Biochemist: The target is the BTB domain of the Drosophila transcription activator GAGA: VDCTLAAGGRSFPAHKIVLCAASPFLLDLLKNTPCKHPVVMLAGVNANDLEALLEFVYRGEVSVDH

Our starting design is an 89-residue minibinder: SENYAKKYVKKKIKLAKKRGIEIDKEIILKIISNHYTAHLYFSRLFQKVKNFSPKIKKKAREEYKKQDKEFKKLIEEAKNGKFDYDFDN

Predicted starting complex, target first:
């Protein structure tokens, strides 16, 4: 993992390449930080909704881990 | 030039081939549709983020519209048997 999404007091470590496949907007947003492991704060977003979305995205990214 | 949607759909097809899955129109459409769904859900989520400025939210909507157009094009190509998934590696 090389970035984190944070919502509802929970943190979701993620891979930029996976998120950028689903959201080129996140790629552009993450380019504006010098941090090696950027954290994107999603204030007001339901953590369970974010978790479900990430599970859906990662289910579709078969080759990301290994 | 190759767009994000096409690039990542091709990557997923290549992986499916390595896993022994037969690539046909149904599998191609499923892969495209899953990526399109993820794109839509992220776009909706970004409009709910309270710490995003109106300028940032507008930028997210513009990127959504660009990618939405590309995904719809890929879906039509796949339905018509015209999707080029020949991989150079």
């Amino acid at each position: 993992v090389d970035c984190t999404l944070a919502a509802g007091g929970r943190s979701f470590p993620a891979h930029k390449i996976v998120l950028c496949a689903a959201s080129p907007f996140l790629l552009d947003l993450l380019k504006n930080t010098p941090c090696k492991h950027p954290v994107v704060m999603l204030a007001g977003v339901n953590a369970n909704d974010l978790e479900a979305l990430l599970e859906f995205v990662y289910r579709g990214e078969v080759s990301v881990d290994h | 030039s190759e767009n994000y949607a096409k690039k990542y759909v091709k990557k997923k097809i290549k992986l499916a081939k390595k896993r022994g899955i037969e690539i046909d129109k149904e599998i191609i459409l499923k892969i495209i549709s899953n990526h399109y769904t993820a794109h839509l859900y992220f776009s909706r989520l970004f409009q709910k983020v309270k710490n995003f400025s109106p300028k940032i939210k507008k930028k997210a909507r513009e990127e959504y519209k660009k990618q939405d157009k590309e995904f719809k094009k890929l879906i039509e190509e796949a339905k018509n048997g015209k999707f080029d998934y020949d991989f150079d590696n």

What is the site like?

Structural biologist: It is largely hydrophobic. The binder's second helix covers target F25, L26, L53 and F56, the following loop hydrogen-bonds to the backbone of target M41 and A43, and the first and third helices meet target P24. All structures and binding effects here are computed, not measured. Each candidate is built on and compared with the baseline, the best design so far.

Biochemist: Quick sanity check on N34R, T37R and A38I: gain, loss, or wash?

Structural biologist: A predicted wash, so the baseline stays. On the binder's second helix, R34 hydrogen-bonds to the backbone of target F56, R37 keeps threonine's contact with that residue, and I38 extends to target V57. The added contacts bring no clear benefit.

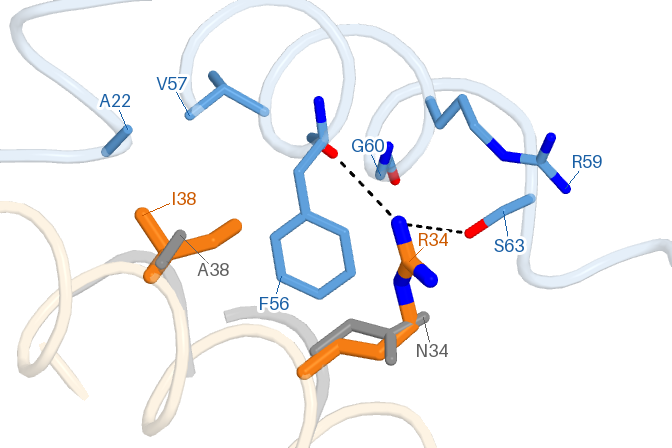
Binder edits N34R and A38I near target F56 and V57, with old side chains gray, new ones orange and target residues blue. The close-ups each come from a single predicted structure, whose polar contacts are dashed; only those that persist from model to model count as bonds in the text.

Biochemist: Do N34R, A38I and H39N weaken the interaction?

Structural biologist: No, the modelled interaction tightens, and all three carry forward. Binder R34 again bonds to target F56, which asparagine only grazed, and I38 spans target A22, F56 and V57. Binder position 39 stays peripheral. Either adding N39 or keeping T37 could explain the difference from the previous candidate.

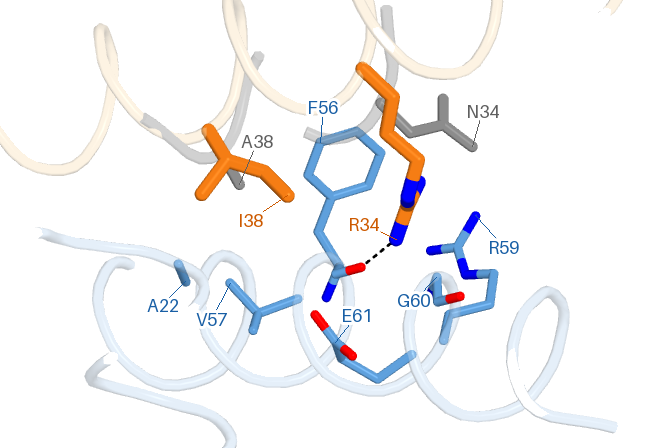
Binder edits A38I and N34R beside target A22, F56 and V57.

Biochemist: Do K30R, V49A and A60N improve binding, or are they a liability?

Structural biologist: They improve predicted binding and join the baseline. Binder R30 has no stable partner, loop residue A49 still meets target L42, and third-helix N60 still meets target F25. Neighbouring packing shifts, but the contacts don't explain the gain.

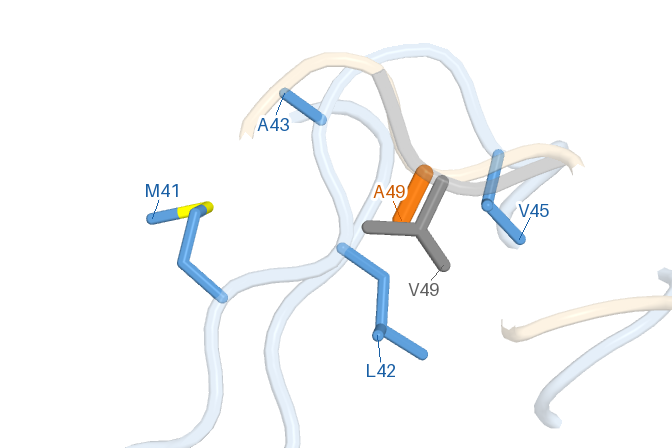
Binder edit V49A beside target L42 and V45.

Biochemist: Should I expect Y8T, F52Y and E63L to leave binding intact, or change it?

Structural biologist: Expect it intact, with the baseline unchanged. Binder T8 largely releases target A21. Binder Y52 trades target F25 and L42 for packing and a backbone hydrogen bond at M41, while binder L63 keeps target F25 but loses P24. Gains and losses may cancel.

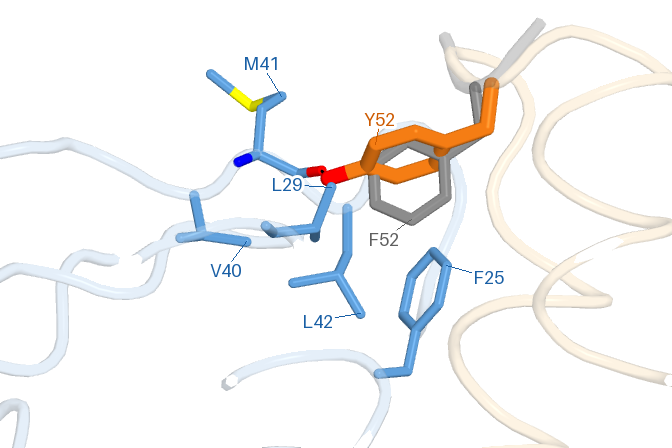
Binder edit F52Y among target F25, M41 and L42.

Biochemist: Does the H35K, Y41A and S43F candidate retain less affinity than the baseline?

Structural biologist: No, predicted affinity is about the same, so nothing carries forward. Binder K35 bonds to the backbone of target A22, whereas histidine only brushed A21. Binder A41 still touches target L53, and binder F43 has no lasting contact. Some packing on target A21 and A22 disappears.

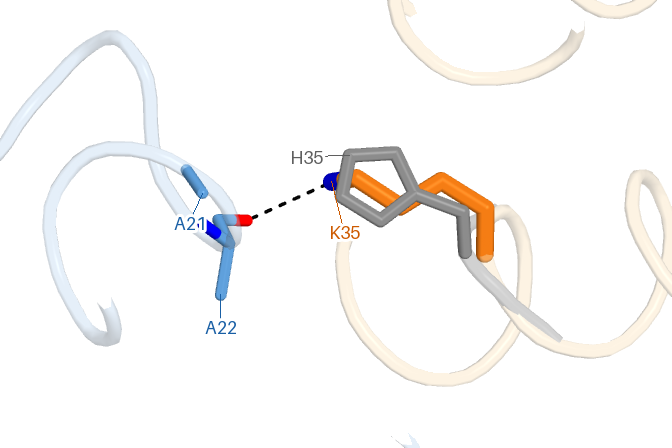
Binder edit H35K beside target A21 and A22.

Biochemist: H35Q, N39W and I56V: gain, loss, or wash?

Structural biologist: A predicted loss. Binder Q35 gains a backbone bond to target A21, binder W39 settles against target P24, and binder V56 keeps target F25. However, binder F42, N60 and E63 each lose a contact, so perhaps the bulky tryptophan unseats its neighbours.

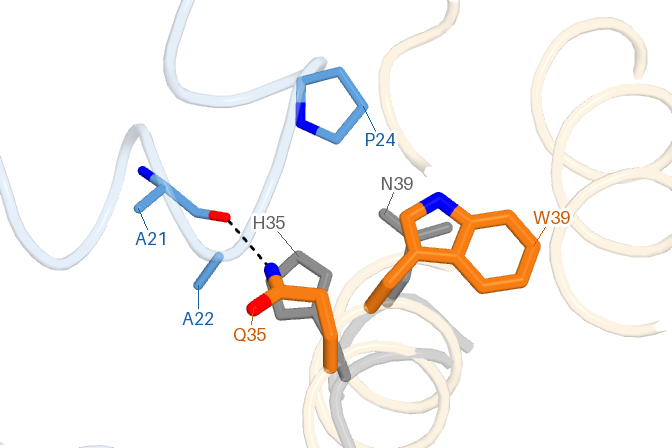
Binder edits N39W and H35Q near target A21, A22 and P24.

Biochemist: Do Y4K, L45G and N51L weaken the interaction?

Structural biologist: Yes, severely in the prediction, which finds no reliable placement. In the baseline, binder Y4 and N51 hydrogen-bond to target backbone, and binder L45 covers target L50 and L53. Glycine removes that hydrophobic side chain and may destabilize the helix, but the edits' effects can't be separated.

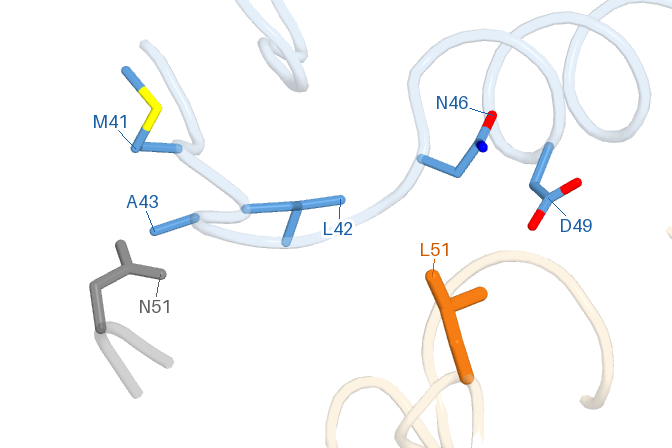
Binder edit N51L, laid onto the baseline's pose, near target M41 and A43.

Biochemist: Are Y4S, N51D and F52L an improvement or a liability?

Structural biologist: A large predicted liability. Binder S4 loses tyrosine's backbone bonds to target A21, A22 and S23. Binder D51 keeps its bond to target A43 but not M41, plausibly because aspartate lacks the amide donor. Binder L52 loses the ring's packing against target F25 and L42.

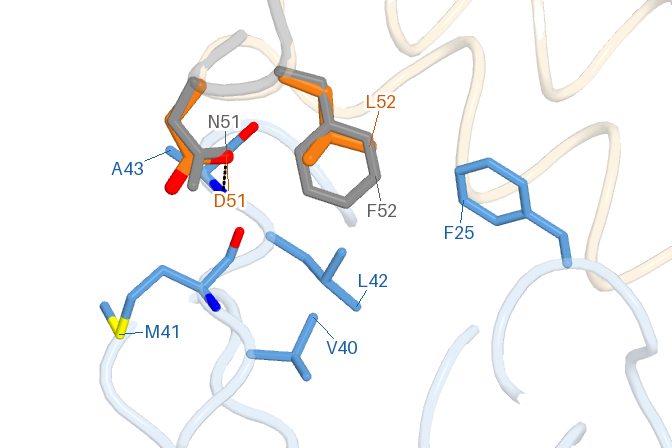
Binder edits N51D and F52L near target F25, M41 and A43.

Biochemist: Should I expect R19E, Y41R and N60F to change binding?

Structural biologist: Expect a change for the worse. Binder position 19 remains unengaged, and binder R41 keeps target L53. Binder F60 adds target L29 to its F25 contact, but binder F52 and I56 lose that phenylalanine, suggesting that the new ring crowds them out.

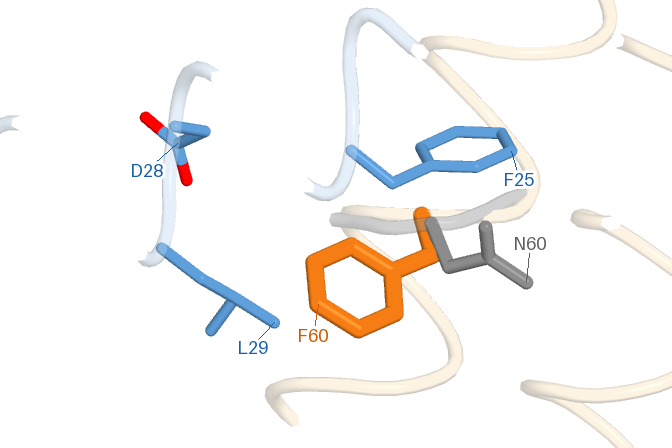
Binder edit N60F beside target F25, D28 and L29.

Biochemist: Does the F42P, I56Q and E63V candidate retain less affinity?

Structural biologist: Yes, far less is predicted, and no dependable complex emerges. Binder F42 normally nestles among target S23, L26, L53 and V57, while binder I56 and E63 touch target F25. Proline removes the ring and probably disrupts the central helix, though all three edits may contribute.

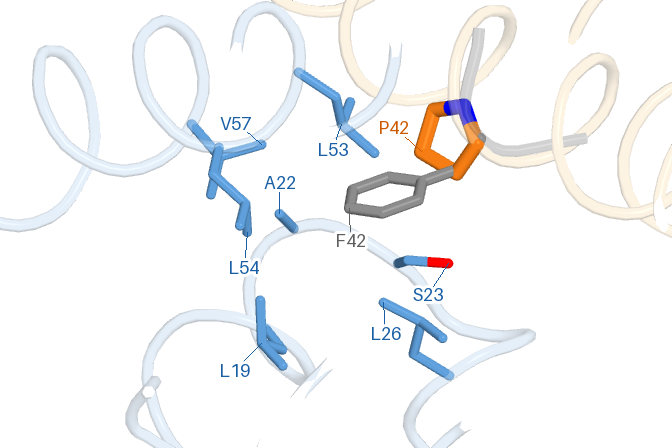
Binder edit F42P with target S23, L26, L53 and V57.

Biochemist: Quick check on L45M, F46Y and K50A: gain, loss, or wash?

Structural biologist: A computed loss. Binder M45 reaches further, to target V45 and D49, and binder A50 keeps the backbone bond to target A43 but loses G44. Binder Y46 bonds to target S23 while leaving L26; a hydroxyl may suit this greasy patch poorly.

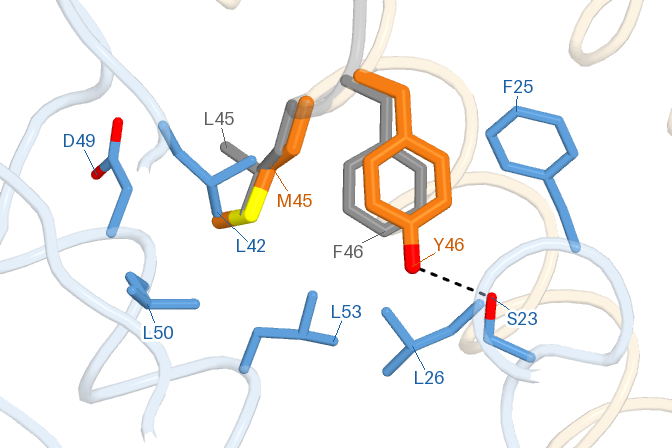
Binder edits F46Y and L45M among target S23, L26, L50 and L53.

Biochemist: Do R19K, K50P and E63R weaken the interaction?

Structural biologist: Yes, the modelled interaction weakens greatly. Binder K19 merely skims target V62, and binder R63 exchanges packing on target F25 for a salt bridge to D28. Binder P50 loses the backbone bond to target A43, a plausible cause, since proline has no amide hydrogen to donate.

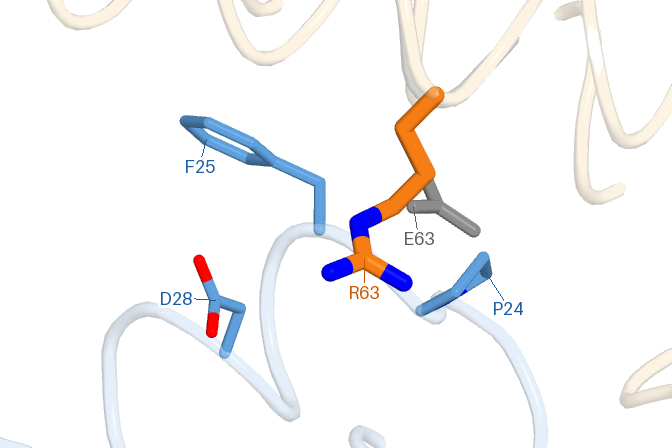
Binder edit E63R near target P24, F25 and D28.

Biochemist: Do Y4F, L45A and F46M improve binding, or are they a liability?

Structural biologist: They're a major predicted liability. Binder F4 preserves packing but, lacking the hydroxyl, loses its bonds to target backbone. Binder A45 falls short of target L50 and L53, while binder M46 keeps phenylalanine's partners. Both the missing hydroxyl and the missing bulk could matter.

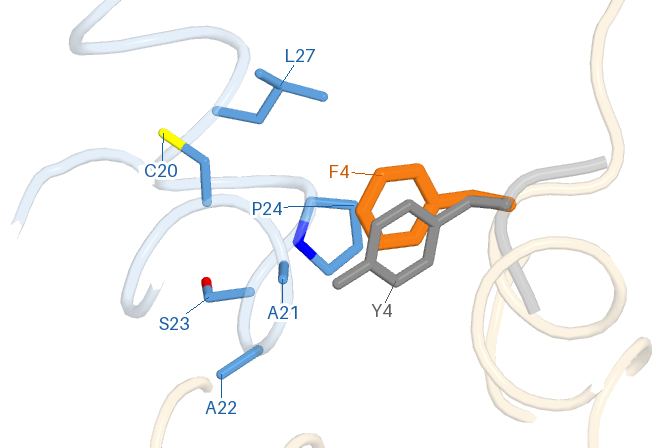
Binder edit Y4F beside target A21, A22, S23 and P24.

Biochemist: Should I expect H35K and E63L to leave binding intact, or change it?

Structural biologist: Expect a change for the better; both enter the baseline. Unlike histidine, binder K35 bonds to the backbone of target A21 and A22. Binder L63 gives up target P24 but offers F25 a nonpolar neighbour in place of a charge. Each appeared in a neutral candidate, so the gain may depend on the accompanying edits.

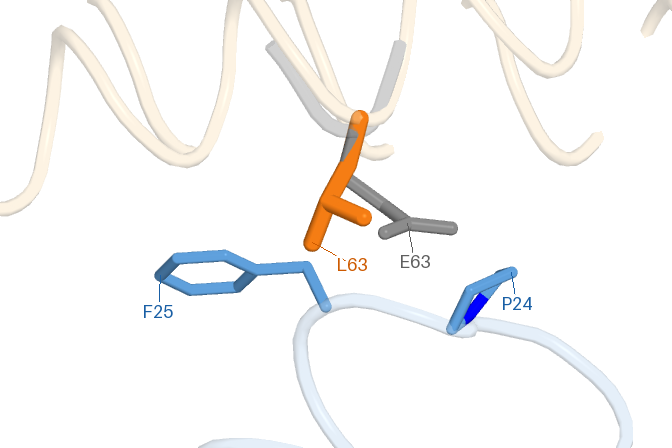
Binder edit E63L beside target P24 and F25.

Biochemist: Does the K35V, I38F and Y41V candidate retain less affinity?

Structural biologist: Yes, much less, by prediction. Binder V35 loses lysine's backbone bonds. Binder F38 and V41 keep their partners, but binder R34 loses contact with target V57 and G60. The larger ring may shift the helix, and valines tend to destabilize helices.

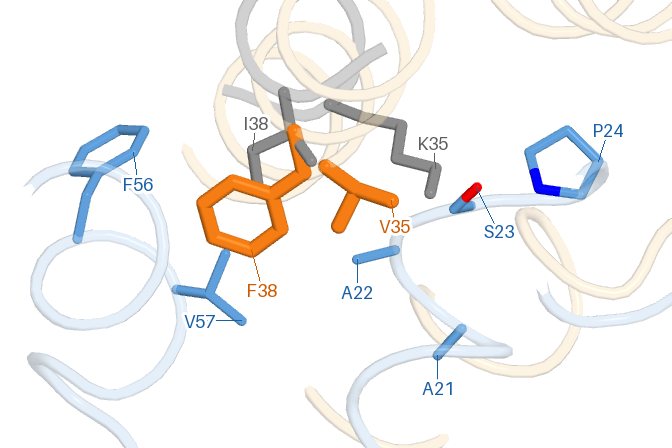
Binder edits I38F and K35V near target A21, A22, F56 and V57.

Biochemist: And Y8T, S43F and F52Y: gain, loss, or wash?

Structural biologist: A predicted gain, and all three are kept. Binder Y52 again leaves target F25 and L42 to bond with M41's backbone, while binder F46 gains target L29 and V40. Binder T8 and F43 hardly engage, and binder K35 loses its bond to target A22. Better packing around the loop may help, but these edits were in neutral candidates earlier, and none is isolated.

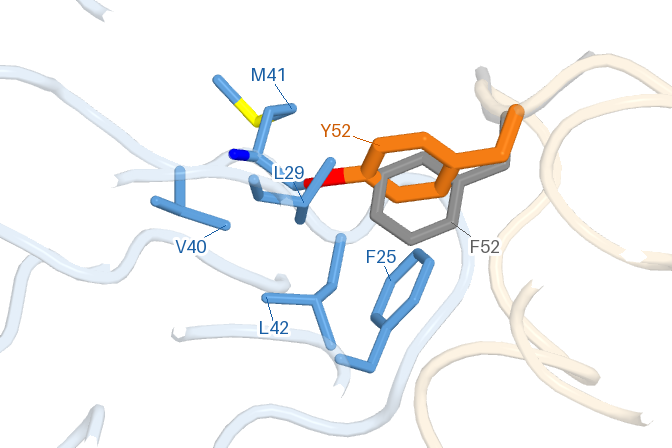
Binder edit F52Y near target L29, V40 and M41.

Biochemist: Which design is best overall?

Structural biologist: That one, predicted to bind far better than the start, with a confidently modelled interface. It carries Y8T, K30R, N34R, H35K, A38I, H39N, S43F, V49A, F52Y, A60N and E63L: SENYAKKTVKKKIKLAKKRGIEIDKEIILRIISRKYTINLYFFRLFQKAKNYSPKIKKKNRELYKKQDKEFKKLIEEAKNGKFDYDFDN

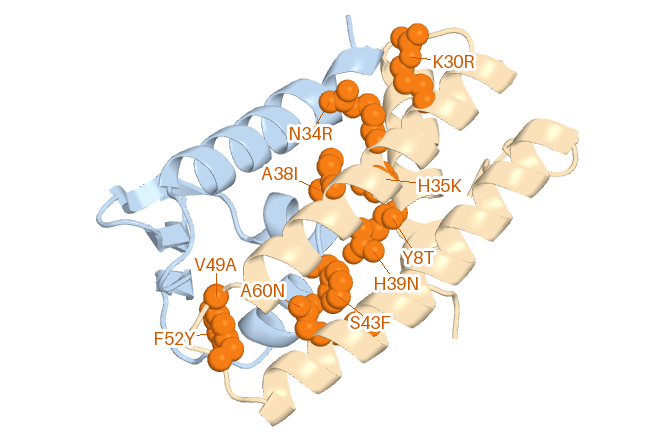
The final complex, with the target pale blue, the binder pale orange and side chains that differ from the start as orange spheres.

Biochemist: What does this target want from a binder?

Structural biologist: The predictions favor a hydrophobic centre edged with hydrogen bonds to target backbone, though grouped edits make each position's role an inference. On the binder, that means aromatic F42 and F46 and aliphatic I38 and L45 over target L26, L50, L53 and V57, with nonpolar binder L63 against target F25. Around them, the binder's Y4, R34, K35, N51 and Y52 offer hydrogen-bond donors, and its position 50 pairs backbone to backbone with target A43.

The predictions disfavor candidates that put proline at binder position 42 or 50, shrink L45, replace Y4, or add bulky rings at 38, 39 or 60. A new contact seems worth little when it displaces those already there.